Substitutions in a nanobody against a ubiquinol-cytochrome c chaperone domain

The target is a ubiquinol-cytochrome c chaperone domain-containing protein from Hyphomicrobiales.

Target sequence: MIFSLFRKDPRRTTIATLYKRIATASRAPGLYAALGIPDTLEGRFEALSLHMVLVLRALRQLPQPADEVAKDLTDAFFRDMDASLREMGVGDTVVPKRMKKVAESFYGRAHAYDAPLNADDGEALALAFGRNVYGGEAPAGPLARYAFAADRGLKAMDLDTLLETGPTFPEPETFA

Starting nanobody, numbered sequentially like the target: EVQLVESGGGLVQAGGSLRLSCVASGITLGYDFLAWYRQPPGNERDWVATIIGSYTLYADSVKGRFTVSRDNAKNTLYLQMNSLEPEDTATYYCWDGYEKIWGQGTLVTVSS

Predicted structure:
Amino acid sequence: MIFSLFRKDPRRTTIATLYKRIATASRAPGLYAALGIPDTLEGRFEALSLHMVLVLRALRQLPQPADEVAKDLTDAFFRDMDASLREMGVGDTVVPKRMKKVAESFYGRAHAYDAPLNADDGEALALAFGRNVYGGEAPAGPLARYAFAADRGLKAMDLDTLLETGPTFPEPETFA
Amino acid sequence: EVQLVESGGGLVQAGGSLRLSCVASGITLGYDFLAWYRQPPGNERDWVATIIGSYTLYADSVKGRFTVSRDNAKNTLYLQMNSLEPEDTATYYCWDGYEKIWGQGTLVTVSS
Repeated sequence: MIFSLFRKDPRRTTIATLYKRIATASRAPGLYAALGIPDTLEGRFEALSLHMVLVLRALRQLPQPADEVAKDLTDAFFRDMDASLREMGVGDTVVPKRMKKVAESFYGRAHAYDAPLNADDGEALALAFGRNVYGGEAPAGPLARYAFAADRGLKAMDLDTLLETGPTFPEPETFA
Repeated sequence: EVQLVESGGGLVQAGGSLRLSCVASGITLGYDFLAWYRQPPGNERDWVATIIGSYTLYADSVKGRFTVSRDNAKNTLYLQMNSLEPEDTATYYCWDGYEKIWGQGTLVTVSS
């Protein structure tokens, strides 16, 4: 049978693995214990959103098919948020409204972090983190240094390494 | 530098169908957060539908009648509107949720 010569698309498994690695990195204890991200539902969302933004930024620098990977990764993120809301007991009729707010928050963070990262503006990024992650007026210098280091490291990776080995992030404790 | 241009609006009889288009330029890849809103005459803008990659969301008032879709090759967002009612009369706007940019709008009038 000639159909056996074409593998079924393993891309769903690969994207699921990539997303899981990003989610795992966002739960690294040093982000909370050393860098002081609140260990709450909201703080975990902020950490996950940051790590997603950093990987999506790296994918934007890469040639095709990196844009398809970025779209599929984004899909995996929002499907996980939908599943998380339902597991928390959010009713089926309320989930769409909540997901709209999740999207607004995520893309608001992406916009807020992209500009300082693009401009190499450590002070502006630290201020954005202070407001969005720590809920205050004080700049979050340690998290900003972590994010710049992660951004540089991820942008040095090619697509095959991102998908096969996975994204690498610095140790959060080294920036405390 | 995102630009959104809607088209396809017009006059249609109740029960009819219409497809709106939104041609998007300057969209940041991986940040495909697009939506349709509508503003009925003399009222505030109401959310209609959102598309995030392949994930779609609808307002209760349009669920089952409207379908949002995207043609990535043409950078175009569509809103297929079926079973139109006079209450669907509005200016329809395309919105980019990343840059928070609105299109100019396209008027849809549904007559009895």

All structures and outcomes here are computed, and none has been measured in an experiment.

1. Is F33L, in CDR1, an improvement or a regression over the starting design, our first template? Prediction: a large regression. The binder's F33 rests against A103, E104 and Y107 on a target helix, and leucine reaches the same residues. Nearby contacts shift, with binder G30 losing its backbone hydrogen bond to target T74 and binder Y31 trading packing on target Y107 for a backbone hydrogen bond. Leucine may fit these surroundings less well, though the contacts hardly explain so large a drop.

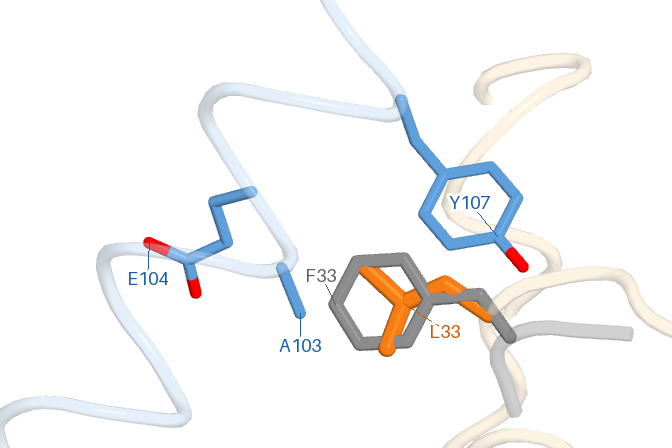
F33L beside target A103, E104 and Y107, with the old side chain gray, the new one orange and target residues blue. Here and below, any dashes link polar atoms that lie close in one sampled model; the text counts only contacts that most of the models share.

2. Would G30L, also in CDR1, strengthen the binder's grip? Prediction: no, it weakens the grip. Leucine lies against target R60 and D67, but glycine's backbone hydrogen bond to target T74 disappears, and binder Y31 no longer packs against R60. A greasy side chain between charged residues is probably poor compensation.

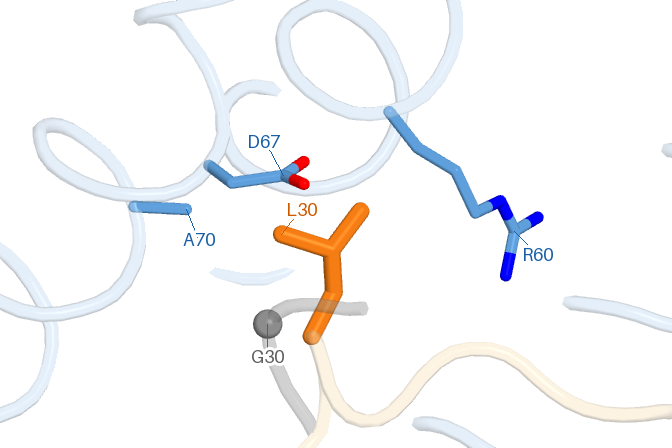
G30L with target R60, D67 and A70.

3. Should T28D and D32F in CDR1, together with Y98V in CDR3, be considered a gain-of-binding variant? Prediction: no, it loses a great deal of binding. In the template, T28 contacts target R60, D32 grazes target K71 and Y107, and Y98 lies against target A110 and H111 while hydrogen-bonding to D114. The variant has no reliable placement on the target. Valine lacks tyrosine's reach and hydroxyl, but any of the three substitutions could be responsible.

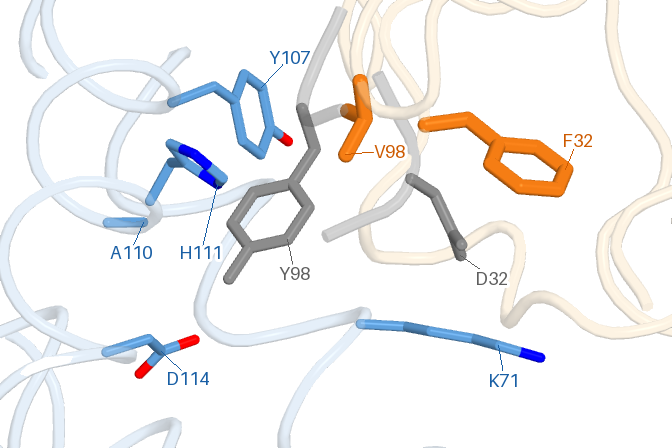
Y98V and D32F with target K71, Y107, A110, H111 and D114.

4. Does combining F33L, G53H in CDR2 and Y98L impair binding? Prediction: yes, severely. Two aromatic rings that meet the target between A103 and D114 are removed, and histidine replaces a glycine that only brushes target D75. No dependable complex emerges. F33L already fares badly alone, so this says little about the other two substitutions.

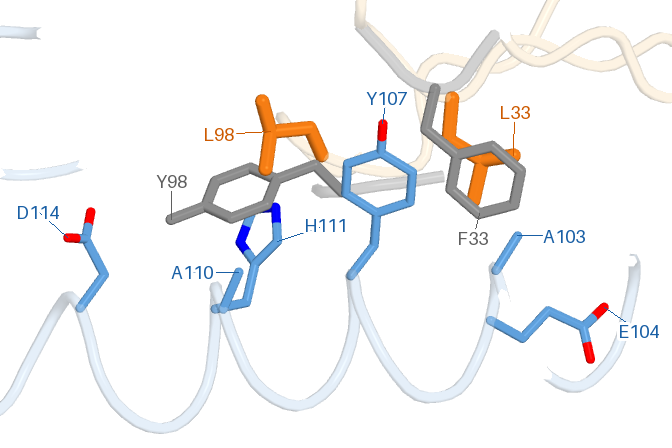
Y98L and F33L with target A103, E104, Y107, A110, H111 and D114.

5. What do D32Y, L57D in CDR2 and G97A in CDR3 together do to affinity? Prediction: they lower it sharply. The binder's D32 and G97 have only marginal contacts, whereas L57 nestles against target P96, M99 and K100. Putting a charge on that largely nonpolar surface is a plausible cost, but the variant's placement is uncertain and the substitutions cannot be separated.

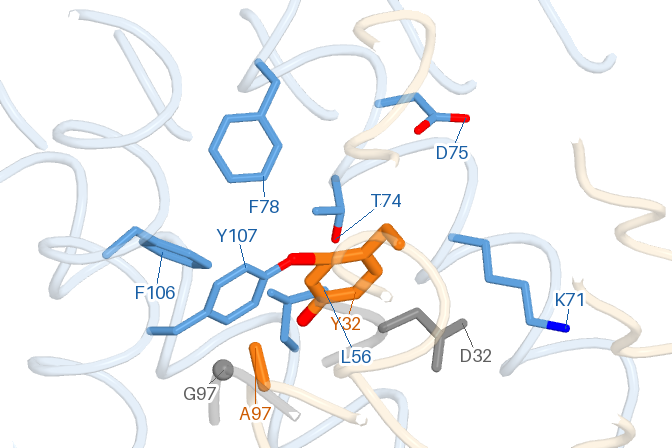
D32Y and G97A with target residues including K71, T74, F78 and Y107.

6. Is F33D an improvement or a regression over the template? Prediction: a large regression. The phenyl ring covering target A103, E104 and Y107 gives way to a short carboxylate, and the binder finds no convincing position. Aspartate probably loses nonpolar packing while bringing negative charge close to E104.

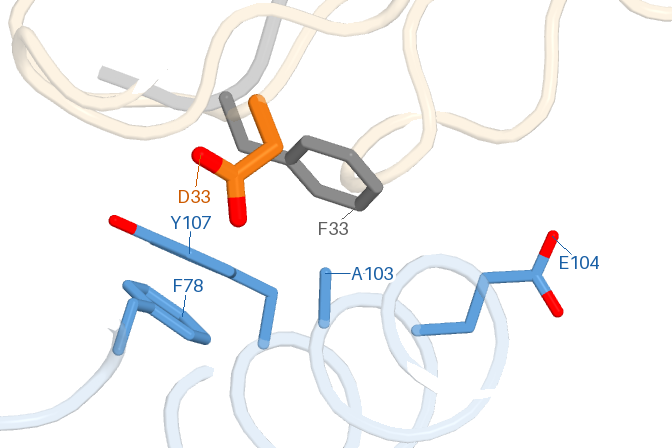
F33D with target F78, A103, E104 and Y107.

7. Would Y98F strengthen the grip? Prediction: no, it weakens it. Phenylalanine keeps the contacts with target A110 and H111 and adds one with Y107, but the hydrogen bond to target D114 is gone. Since only a hydroxyl is removed, that bond appears to be worth more than the extra packing.

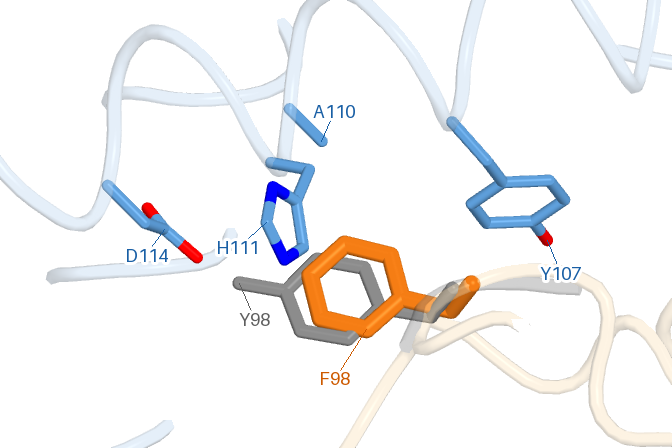
Y98F with target Y107, A110, H111 and D114.

8. Should G53Y count as a gain-of-binding variant? Prediction: yes, it gains binding. Where glycine scarcely meets target D75, tyrosine lies against target K71 and T74, and binder Y55 now reaches target F78. The added packing seems to outweigh the loss of backbone hydrogen bonds from binder G30 to target T74 and binder S54 to target D75. G53Y enters the template.

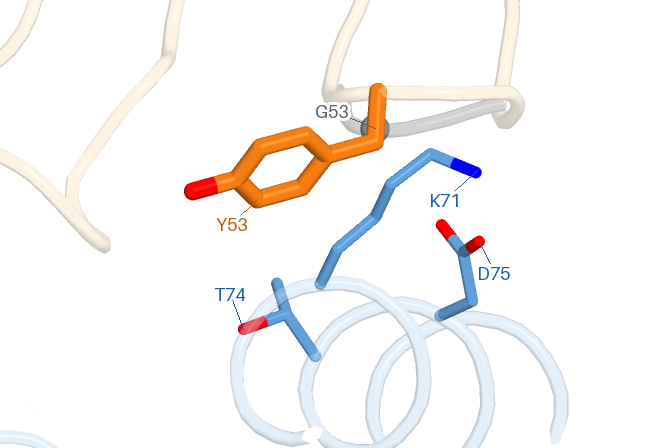
G53Y with target K71, T74 and D75.

9. Does F33M impair binding? Prediction: yes, binding is badly impaired. Methionine is nonpolar but more flexible than the ring that sits on target A103, E104 and Y107, and this variant has no trustworthy bound arrangement. It may fit poorly with this template's neighboring residues, but there are no new contacts to test that idea.

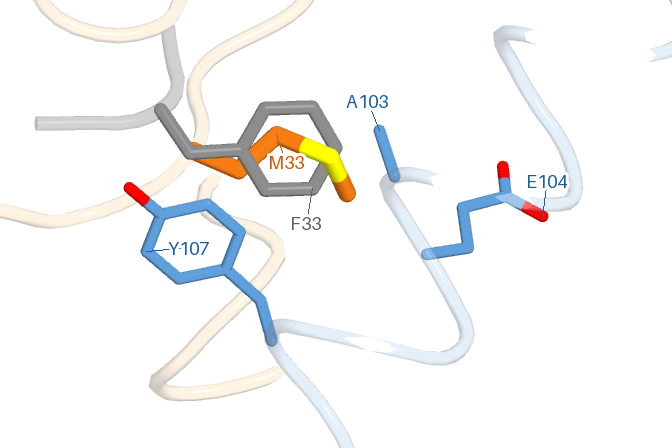
F33M with target A103, E104 and Y107.

10. What does L57I do to affinity? Prediction: it raises it. Isoleucine touches the same target residues as leucine: P96, M99 and K100. Elsewhere, binder W47 reaches target P96, binder Y98 meets target Y107, and binder S54 regains its backbone hydrogen bond to target D75. Branching closer to the backbone may seat the nanobody more snugly while keeping this position nonpolar. The template now carries G53Y and L57I.

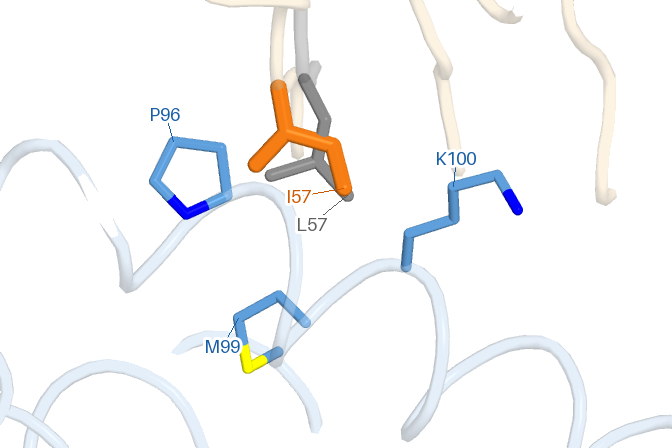
L57I with target P96, M99 and K100.

11. Is the variant with Y55T, I57V and G97L an improvement or a regression? Prediction: a large regression. The template's Y55, in CDR2, spans target F78, D82 and M99 and hydrogen-bonds to D82, I57 covers the patch around target P96, and G97 has no stable contact. Shortening both CDR2 side chains could strip away packing, and leucine could crowd CDR3. With no reliable complex, neither explanation can be singled out.

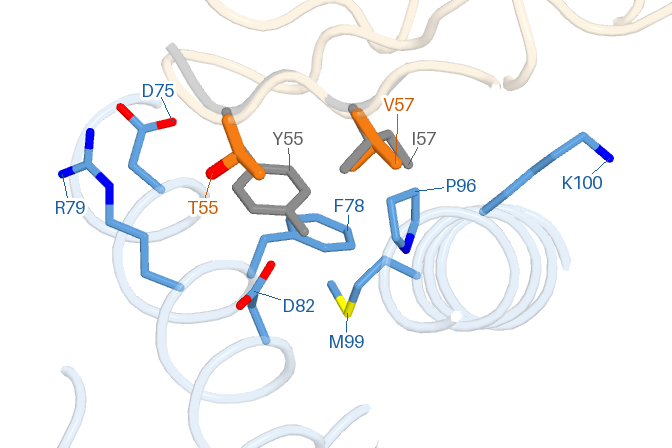
Y55T and I57V laid onto the earlier design's pose, with target residues including F78, D82, P96 and M99.

12. Would F33W, Y55R and Y98W together strengthen the grip? Prediction: no, they weaken it greatly. All three positions hold aromatic rings against the target, and the two tyrosines also hydrogen-bond to target D82 and D114. Arginine could in principle pair with D82, and tryptophan offers more surface, yet the variant settles into no credible position. Poor shape matching is possible, but no single substitution can be blamed.

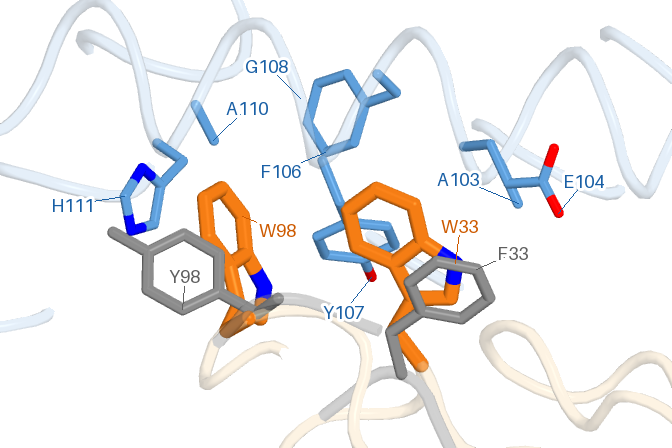
Y98W and F33W laid onto the earlier design's pose, with target residues including A103, E104, Y107 and H111.

13. Should D32N, F33M and Y53A together be considered a gain-of-binding variant? Prediction: yes, it gains binding. N32 grazes target Y107 as aspartate does, M33 keeps the contacts with target A103, E104 and Y107, and A53 holds target K71 but lets go of T74. Binder Y31 shifts its packing from target Y107 and A110 to A70 and K71 and gains a backbone hydrogen bond to Y107, while binder L29 leaves target D67.

F33M alone fares badly in variant 9, so its effect apparently depends on its surroundings. Removing a charge at 32 or bulk at 53 may let CDR1 settle differently. All three substitutions join I57 in the template.

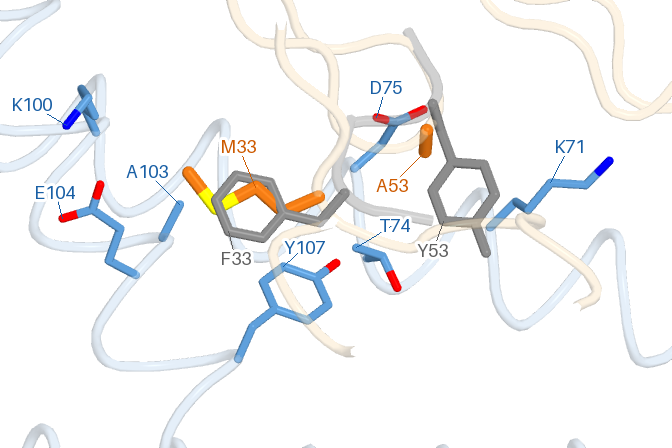
F33M and Y53A with target residues including K71, T74, A103, E104 and Y107.

14. Does Y55H impair binding? Prediction: yes, severely. Tyrosine here packs against target F78, R79, D82 and M99, hydrogen-bonds to D82, and bonds through its backbone to D75. Histidine only skims D75, D82 and M99. Binder S54 also loses its hydrogen bond to target R79, and binder W47 leaves target P96. The smaller ring seems too short to anchor CDR2.

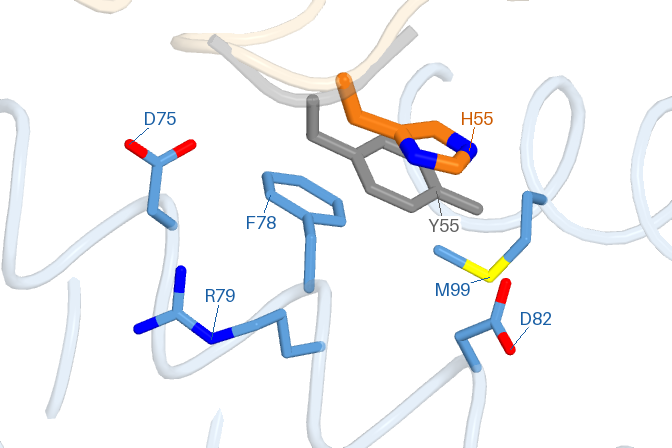
Y55H with target D75, F78, R79, D82 and M99.

15. What does the reversion M33F do to affinity? Prediction: it lowers it. Both side chains contact target A103, E104 and Y107. With phenylalanine, binder I52 gains target A103, but binder Y31 loses target K71 and binder W47 loses target P96. This comparison isolates position 33: alongside N32, A53 and I57, methionine is favored, perhaps because its flexibility accommodates those other contacts.

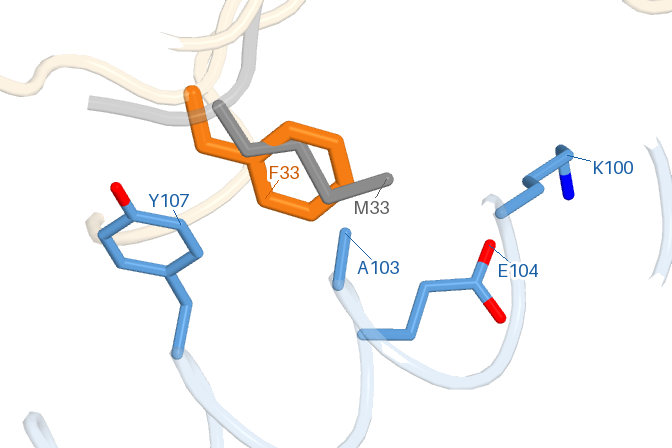
M33F with target K100, A103, E104 and Y107.

The best design overall is variant 13, which differs from the start by D32N, F33M, G53A and L57I. It is predicted to bind far better than the start, with a confidently modelled interface.

Its sequence: EVQLVESGGGLVQAGGSLRLSCVASGITLGYNMLAWYRQPPGNERDWVATIIASYTIYADSVKGRFTVSRDNAKNTLYLQMNSLEPEDTATYYCWDGYEKIWGQGTLVTVSS

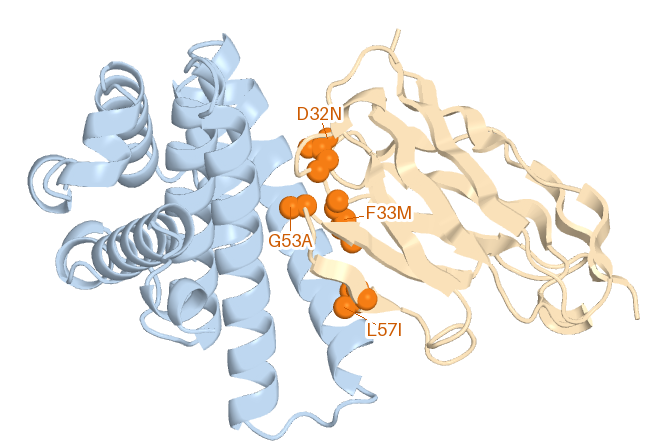
The whole final complex, with the target pale blue, the binder pale orange and side chains that differ from the start as orange spheres.

What does this target want from a binder? On its largely helical surface, the predictions favor tyrosines at binder positions 55 and 98, combining ring packing with hydrogen bonds to target D82 and D114. They favor isoleucine at 57 against target P96, M99 and K100. Position 33 needs a nonpolar side chain matched to its neighbors: phenylalanine in the earlier templates, methionine with N32 and A53. At 53, both tyrosine and alanine contact target K71 in improved designs.

Several binder residues carry the modelled interface without ever being varied. Y31 packs against target L56, A70, K71 and T74 and hydrogen-bonds to R60, I52 meets target F78 and Y107, S54 bonds to target D75 and R79, and framework Y37 and W47 engage target K100.

The predictions argue against leucine at 30, leucine or aspartate at 33, histidine at 55 and removing the hydroxyl at 98. They also caution against judging a substitution apart from the template that carries it.